User: The target is a jacalin-type lectin domain-containing protein from the fig, Ficus carica, and the binder is a nanobody.

Target sequence: MYIAKVGPWGGSGGRAWDDKSHTGINTIYLSHGDCIGSFQVIYRNQGSQPIIGVKHQCGADGFKDETIGLGVGEVIVKVSGYFGSARQHTVVRSLTFTTNRRTYGPYGKQEGEHFDFPIQRGVIVGFFGATGDVLDSIGFHLSC

Starting nanobody: EVQLVESGGGLVQAGGSLRLSCVASGIAFSESALAWYRQPPGNERDWVATIFRDHTQYADSVKGRFTVSRDNAKNTLYLQMNSLEPEDTATYYCWDDDNKIWGQGTLVTVSS

Predicted complex (target, then binder):
């Protein structure tokens, strides 16, 4: 078993962050408008208090907040979205999370270059990316 | 100064119910990650439940029997404990994960 980095998608701006690897995803909080603003993940921590990830945010005004709560046995099977120009930078414009149960999103605005990553084997165990005023790039750690 | 004060512990018969309270001061209560832990006699402190924003999560041993909640107007965290078992006997502690602060604890004894 090993951990692979997948992505990132987006631009080269912002300040890099890495939530590292955990045992799975419990909840994703994000904000969106013409792009993706903030991003925060609650990670599973088998038998112990869940890991409350850092809120990755700078000052994006007027964005709508969303909560993606994954149920027992619900796992992300595809991450898709768009990246392109907004706010004078290449940033993450839109995100969609597809699980074995439903689709969450699309959030943001589906403009720019499309990316689509189906997860055939493994599970997402963490996220990484970069954030300036908004989410500049995003990727994830995949346990195979 | 951050302070957490637990109350509501006591002696209860198996199958009974009890509600614990934890009054917090000196924290940004509504934005805090707050939890309940318990320490059975002679054992280590075990995680029980966590609340953060609209997220709640429970240890497997208490799922379906215990409910964590909070009242932001009163800066109070609650633990509703139903269908209590002798194995739930412990000192219960409130925990602020942001400030890394424990309360003083409240003893719960479940008799058979």
């Amino acid at each position: 078993m090993y951990i692979a980095k997948v992505g990132p998608w987006g631009g080269s701006g912002g300040r890099a962050w890495d939530d590292k690897s955990h045992t799975g995803i419990n909840t994703i909080y994000l904000s969106h408008g013409d792009c993706i603003g903030s991003f925060q993940v609650i990670y599973r921590n088998q038998g112990s208090q869940p890991i409350i990830g850092v809120k990755h945010q700078c000052g994006a005004d007027g964005f709508k907040d969303e909560t993606i709560g994954l149920g027992v046995g619900e796992v992300i099977v595809k991450v898709s979205g768009y990246f392109g120009s907004a706010r004078q930078h290449t940033v993450v414009r839109s995100l969609t999370f597809t699980t074995n149960r439903r689709t969450y999103g699309p959030y943001g605005k589906q403009e720019g270059e499309h990316f689509d990553f189906p997860i055939q084997r493994g599970v997402i165990v963490g996220f990484f990316g970069a954030t300036g005023d908004v989410l500049d790039s995003i990727g994830f750690h995949l346990s195979c | 100064e951050v302070q957490l004060v637990e109350s509501g512990g006591g002696l209860v018969q198996a199958g009974g119910s009890l509600r614990l309270s934890c009054v917090a001061s000196g924290i940004a209560f509504s934005e805090s990650a707050l939890a309940w832990y318990r320490q059975p006699p002679g054992n280590e402190r075990d995680w029980v439940a966590t609340i953060f924003r609209d997220h709640t999560q429970y240890a497997d041993s208490v799922k379906g029997r215990f409910t964590v909640s909070r009242d932001n107007a009163k800066n109070t965290l609650y633990l509703q404990m139903n269908s209590l078992e002798p194995e739930d006997t412990a000192t219960y502690y409130c925990w602020d994960d942001d400030n890394k602060i424990w309360g003083q604890g409240t003893l719960v004894t479940v008799s058979s």

How does this design sit?

Expert: The structures and binding effects described here are all computed, not measured. Numbering runs sequentially along each chain, without an antibody scheme.

The nanobody uses CDR2 and nearby framework. Its Tyr37, Trp47 and Thr50 meet the target loop from Gly47 to Pro50, and its Gln57 also touches Pro50. Binder Phe52 rests against target Tyr29, Gln40, Ile42 and Ile52, while binder Arg53, Asp54 and His55 hydrogen-bond to target Gln40, Tyr29 and Asn26, respectively.

User: Take glutamine 57 to tryptophan, in CDR2. The glutamine touches only target Pro50.

Expert: Predicted affinity increases greatly, and this mutant becomes the incumbent, the best design so far. Trp57 keeps Pro50, lies against target Ile42 and Asn26, and hydrogen-bonds to Asn26 in place of binder His55. Binder Thr50 and Asp97 take over from Tyr37 in bonding to target Gln49. The indole probably suits this patch because it offers both a broad nonpolar face and a hydrogen-bond donor.

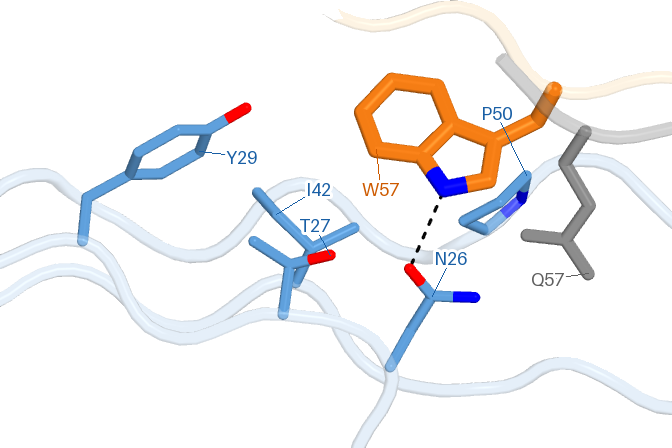
Glutamine 57 to tryptophan, with the old side chain gray, the new one orange, and target Asn26, Thr27, Tyr29, Ile42 and Pro50 blue. Dashes in these pictures mark polar contacts in a single prediction; the text goes by what most predictions agree on, which may be fewer bonds.

User: What about histidine 55 to lysine, in the same loop? In the incumbent, the histidine hydrogen-bonds to target Tyr29.

Expert: The modelled interaction gets stronger, so Lys55 joins Trp57 in the incumbent. The lysine only grazes target Thr27, Tyr29, Thr67 and Gly69, while binder Ala33 gains contact with target Ile52. These light contacts don't readily explain the gain.

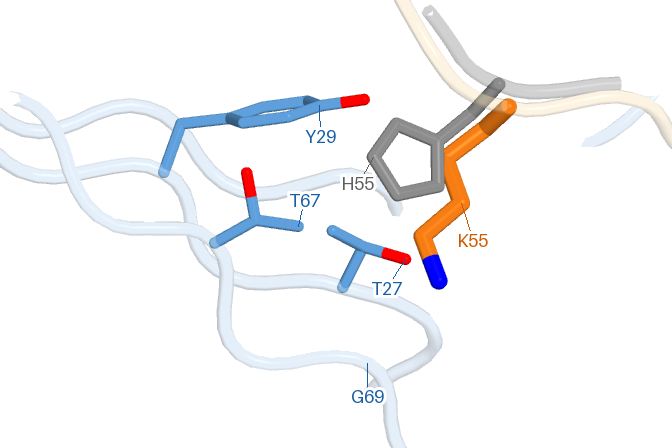
Histidine 55 to lysine, near target Thr27, Tyr29, Thr67 and Gly69.

User: And tryptophan 57 to leucine? The ring covers target Asn26, Ile42 and Pro50, and bonds to Asn26.

Expert: That brings a large predicted loss. Leu57 reaches only Pro50, and binder Thr50 and Asp97 lose their bonds to target Gln49, though Tyr37 regains one. Being hydrophobic seems insufficient without the indole's reach and donor.

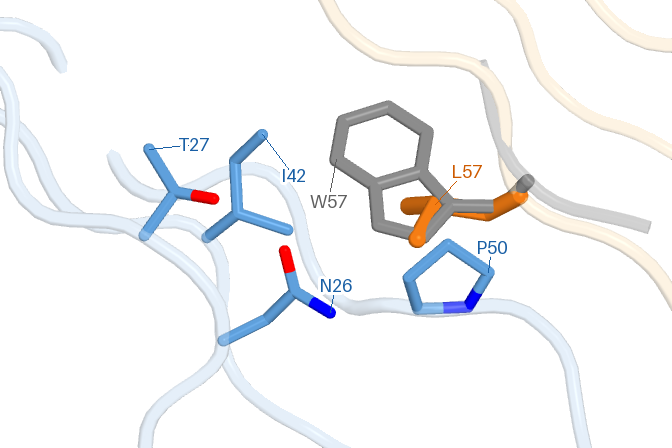
Tryptophan 57 to leucine, with target Asn26, Thr27, Ile42 and Pro50.

User: Consider phenylalanine 52 to tryptophan. This CDR2 residue nestles among target Tyr29, Gln40, Ile42 and Ile52.

Expert: It is predicted to be very harmful. Trp52 keeps the other neighbors but loses Gln40, and the pose shifts, separating binder Ala33 from target Ile52 and binder Arg53 from target Tyr29. The larger ring probably cannot fit without displacing the nanobody.

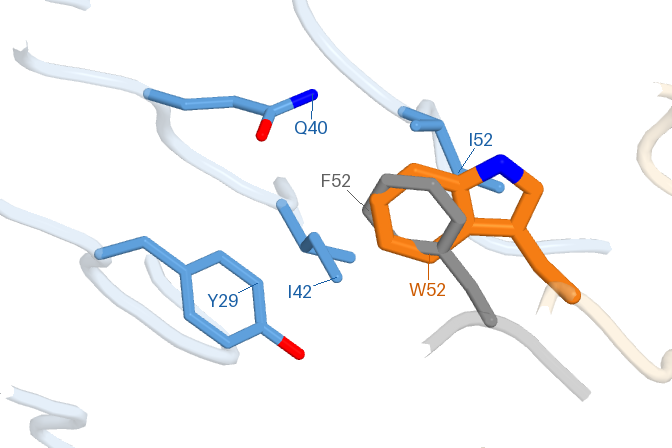
Phenylalanine 52 to tryptophan, amid target Tyr29, Gln40, Ile42 and Ile52.

User: In CDR1, alanine 35 just brushes target Gln49. What does alanine 35 to leucine do?

Expert: Predicted affinity decreases sharply. Leu35 finds no lasting target contact, binder Thr50 loses its hold on Gln49, and binder Trp57 loses its bond to target Asn26. The extra bulk may crowd the side chains that receive the target's loop.

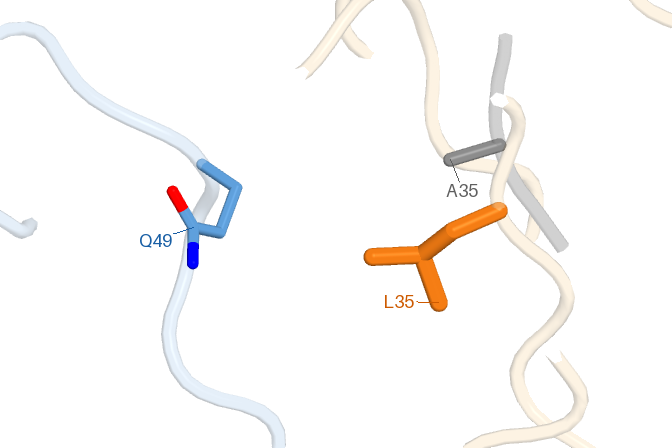
Alanine 35 to leucine, beside target Gln49.

User: How does aspartate 54 to asparagine fare? The aspartate, in CDR2, hydrogen-bonds to target Tyr29.

Expert: It is predicted to be harmless but no real improvement, so the incumbent keeps Asp54. Asn54 bonds to target Tyr29 and Thr67, and binder Arg53 bonds to target Gln40. An amide can partner hydroxyl groups much as a carboxylate can, which suggests the charge is dispensable.

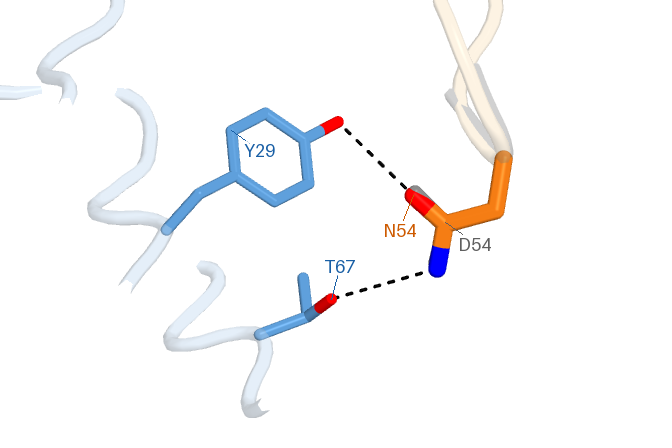
Aspartate 54 to asparagine, with target Tyr29 and Thr67.

User: Suppose we take phenylalanine 52 to isoleucine, where the ring meets target Tyr29, Gln40, Ile42 and Ile52.

Expert: The modelled interaction gets much weaker. The isoleucine retains those contacts except Gln40. Binder Asp54 loses its bond to target Tyr29 and binder Asp97 its bond to target Gln49, although new contacts form elsewhere. A branched chain likely fills this site less well than a flat ring.

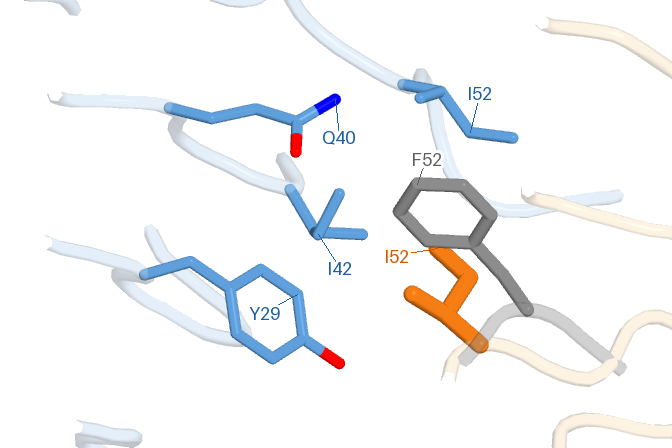
Phenylalanine 52 to isoleucine, among target Tyr29, Gln40, Ile42 and Ile52.

User: What of threonine 50 to arginine, in CDR2? The threonine leans on target Gln49 and hydrogen-bonds to it.

Expert: The predicted loss is large. No reliable binding arrangement emerges, so new contacts cannot be described. Plausibly, a long, charged side chain is hard to accommodate against the target's uncharged loop.

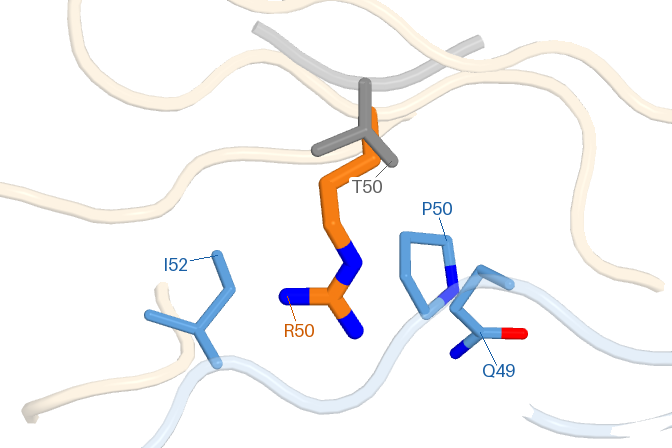
Threonine 50 to arginine, with target Gln49, Pro50 and Ile52.

User: In CDR3, tryptophan 95 makes only glancing contact with target Gln49. What follows from tryptophan 95 to histidine?

Expert: Predicted affinity decreases. His95 has no consistent target contact, binder Ala33 leaves target Ile52, and binder Thr50 no longer rests against Gln49. The tryptophan may matter indirectly, by supporting the nanobody's binding surface.

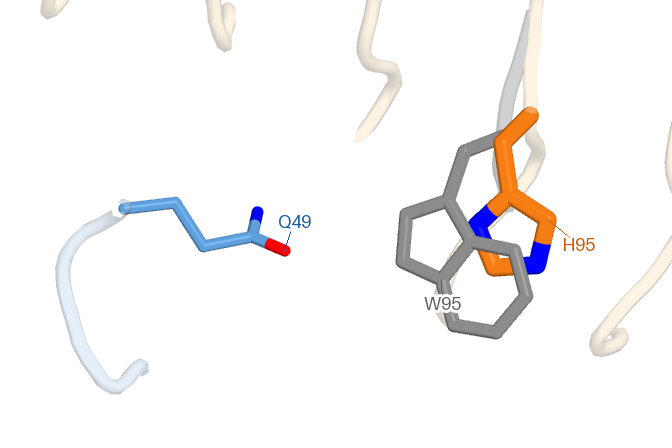
Tryptophan 95 to histidine, near target Gln49.

User: Nearby is aspartate 97 to glutamine. The aspartate hydrogen-bonds to target Gln49.

Expert: This mutation is predicted to be harmful. Gln97 bonds instead to the backbone of target Ile52, while binder Thr50 loses Gln49 and binder Asp54 loses its bond to target Tyr29. The new bond apparently fails to repay the disturbance around Gln49.

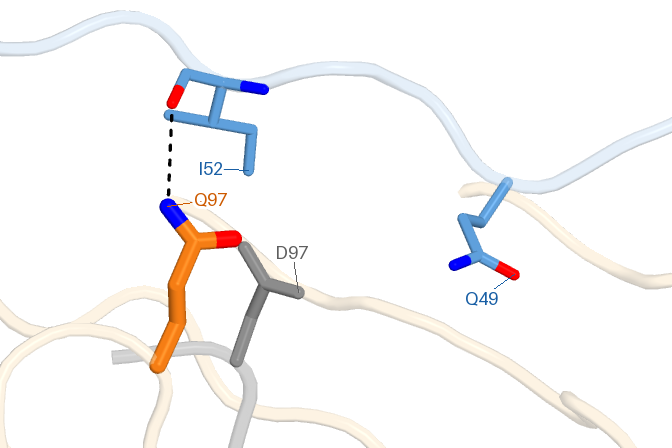
Aspartate 97 to glutamine, with target Gln49 and Ile52.

User: What about arginine 53 to proline, in CDR2? The arginine lies against target Tyr29, close to the like charge of target Lys55.

Expert: The modelled interaction gets weaker, even with that charge pairing gone. Pro53 still touches Tyr29, which gains a bond to the backbone of binder Phe52 but loses the one to binder Asp54. Proline's rigid ring may reshape the loop unfavorably.

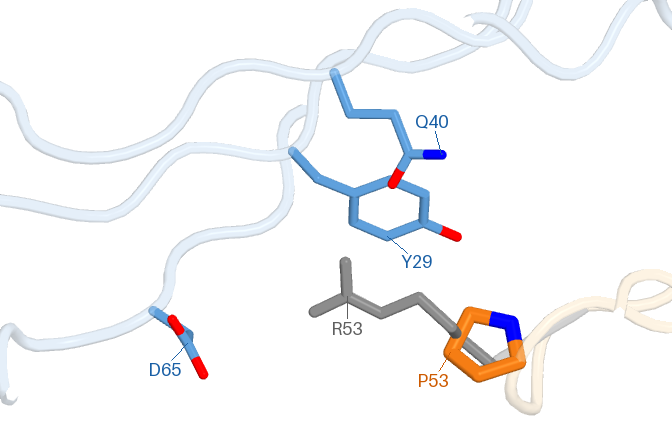
Arginine 53 to proline, with target Tyr29, Gln40 and Asp65.

User: And threonine 50 to leucine, where the threonine touches and bonds to target Gln49?

Expert: This gives a predicted gain, and the incumbent now carries Leu50, Lys55 and Trp57. The leucine cannot make the threonine's hydrogen bond, but it contacts both Gln49 and Pro50 of the target. Binder Tyr37 now presses against Gln49 and bonds to it, and binder Arg53 bonds to target Gln40. A medium-sized nonpolar chain probably fits the loop better, with Tyr37 meeting the polar need.

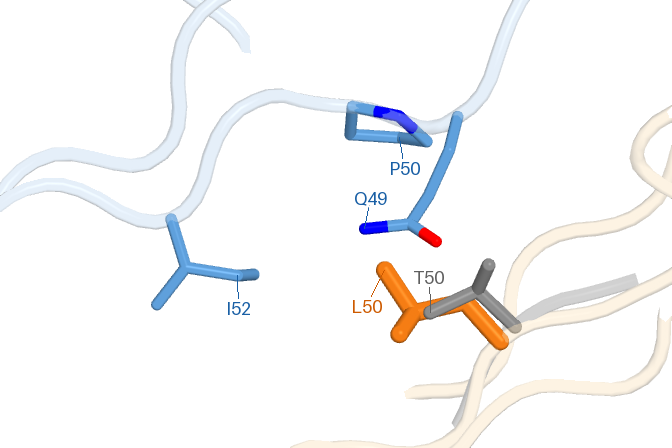
Threonine 50 to leucine, beside target Gln49, Pro50 and Ile52.

User: On that background, how does phenylalanine 52 to valine do? The ring still contacts target Tyr29, Gln40, Ile42 and Ile52.

Expert: Predicted affinity decreases. Val52 touches Tyr29 and Ile42 and bonds to Tyr29 through its backbone, but loses Gln40 and Ile52. Binder Glu31 and Asp98 engage target Lys55, the latter through a salt bridge, while Tyr37 and Leu50 loosen from target Gln49. Those polar additions seem unable to replace the ring's packing.

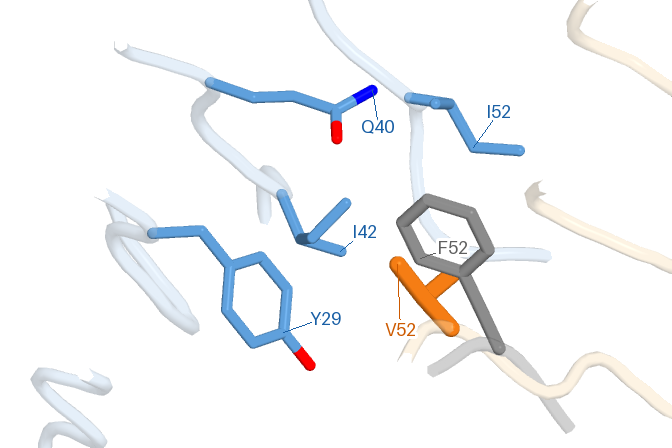
Phenylalanine 52 to valine, with target Tyr29, Gln40, Ile42 and Ile52.

User: What happens with phenylalanine 52 to arginine, starting from those same ring contacts?

Expert: It is predicted to be severely harmful, and the mutant has no dependable placement on the target. The likely difficulty is burying a charge beside the target's isoleucines, with no acidic partner among the residues the ring touched.

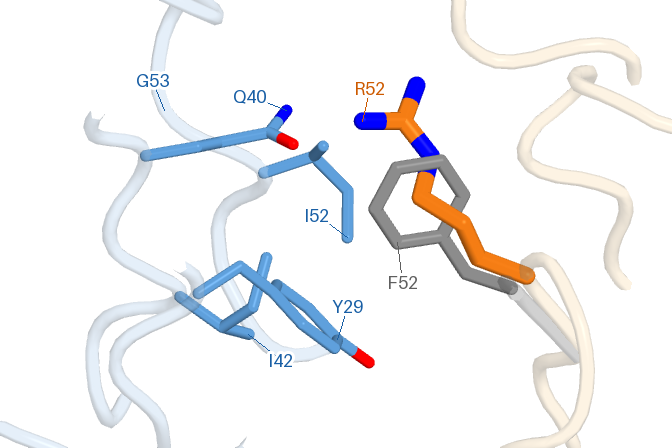
Phenylalanine 52 to arginine, laid onto the earlier design's pose, with target Tyr29, Gln40, Ile42, Ile52 and Gly53.

User: Consider tryptophan 57 to glutamine, restoring the starting residue. The tryptophan bonds to target Asn26 and covers it along with Ile42 and Pro50.

Expert: The modelled interaction becomes far weaker. Gln57 also bonds to Asn26, but lies only against Pro50, and binder Asp54 loses a bond to target Thr67. Since the Asn26 bond survives, tryptophan's advantage probably comes mainly from its broad packing.

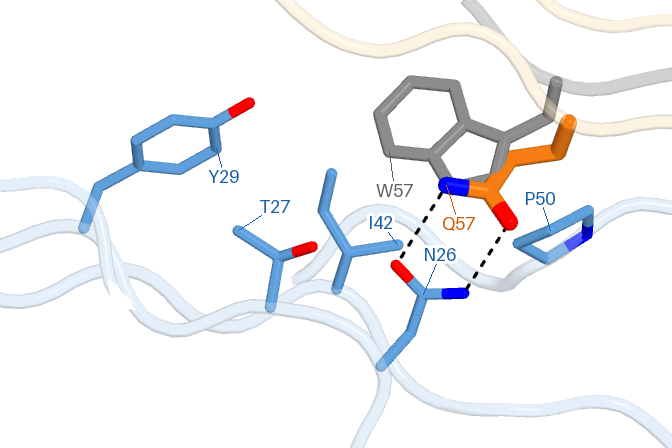
Tryptophan 57 to glutamine, with target Asn26, Thr27, Tyr29, Ile42 and Pro50.

User: In the incumbent, aspartate 54 bonds to target Tyr29 and Thr67. What does aspartate 54 to glutamate do?

Expert: Predicted affinity is essentially unchanged, and Asp54 stays. Glu54 only skims those residues. Together with the asparagine mutant, this suggests that the hydrogen bonds here contribute little on balance.

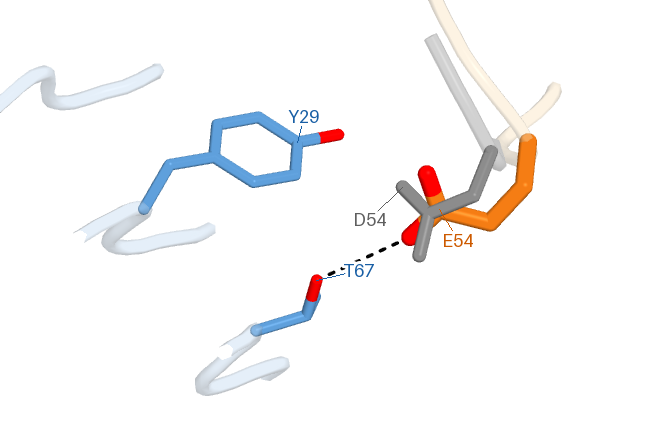
Aspartate 54 to glutamate, near target Tyr29 and Thr67.

User: And leucine 50 to phenylalanine? The leucine sits against target Gln49 and Pro50.

Expert: That is a predicted loss. Phe50 keeps both contacts and reaches target Ile52, but binder Asp54 loses its bond to target Thr67. That bond looks dispensable, so the contacts leave the result unexplained. The rigid ring may simply be too bulky.

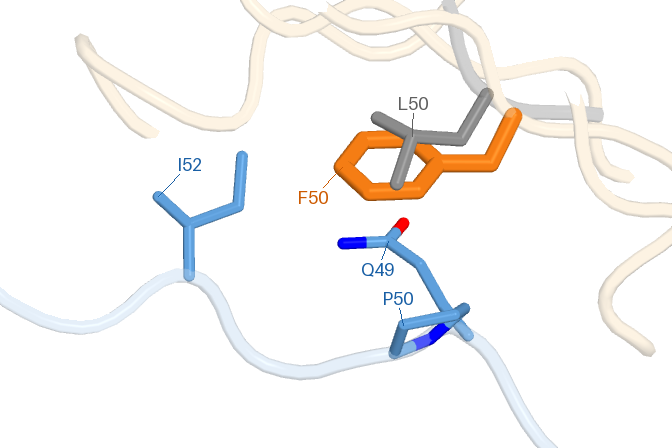
Leucine 50 to phenylalanine, with target Gln49, Pro50 and Ile52.

User: Which design comes out best overall?

Expert: It is the one combining threonine 50 to leucine, histidine 55 to lysine and glutamine 57 to tryptophan. Its predicted affinity is far above the starting design's, and its interface is modelled with confidence.

Final nanobody: EVQLVESGGGLVQAGGSLRLSCVASGIAFSESALAWYRQPPGNERDWVALIFRDKTWYADSVKGRFTVSRDNAKNTLYLQMNSLEPEDTATYYCWDDDNKIWGQGTLVTVSS

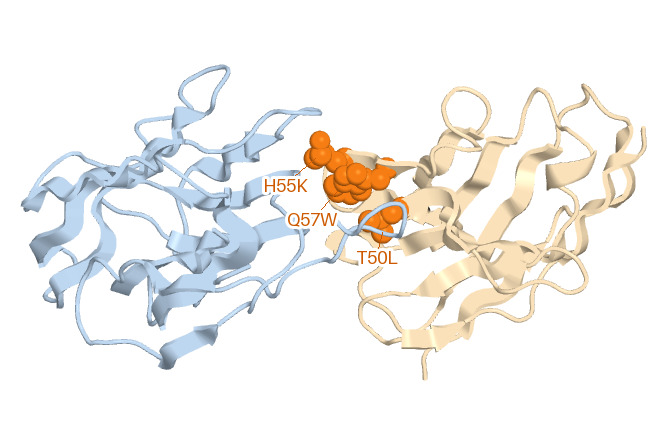
The whole final complex, with the target pale blue, the binder pale orange, and side chains that differ from the start as orange spheres.

User: So what does this target want from a binder?

Expert: The predictions favor well-fitted packing from CDR2: tryptophan at binder position 57 across target Asn26, Ile42 and Pro50, phenylalanine at 52 among target Tyr29, Gln40, Ile42 and Ile52, and leucine at 50 against target Gln49 and Pro50. Binder Tyr37, Trp47 and Asp97 complete the hold on the target loop, with Tyr37 and Asp97 bonding to Gln49.

Around that core, they favor a small residue at binder position 35, tryptophan at 95, aspartate over glutamine at 97, and lysine over histidine at 55. Position 54 accepts aspartate, asparagine or glutamate. They argue against arginine at 50 or 52, a ring at 50, a larger ring or a branched chain at 52, proline at 53, and smaller side chains at 57.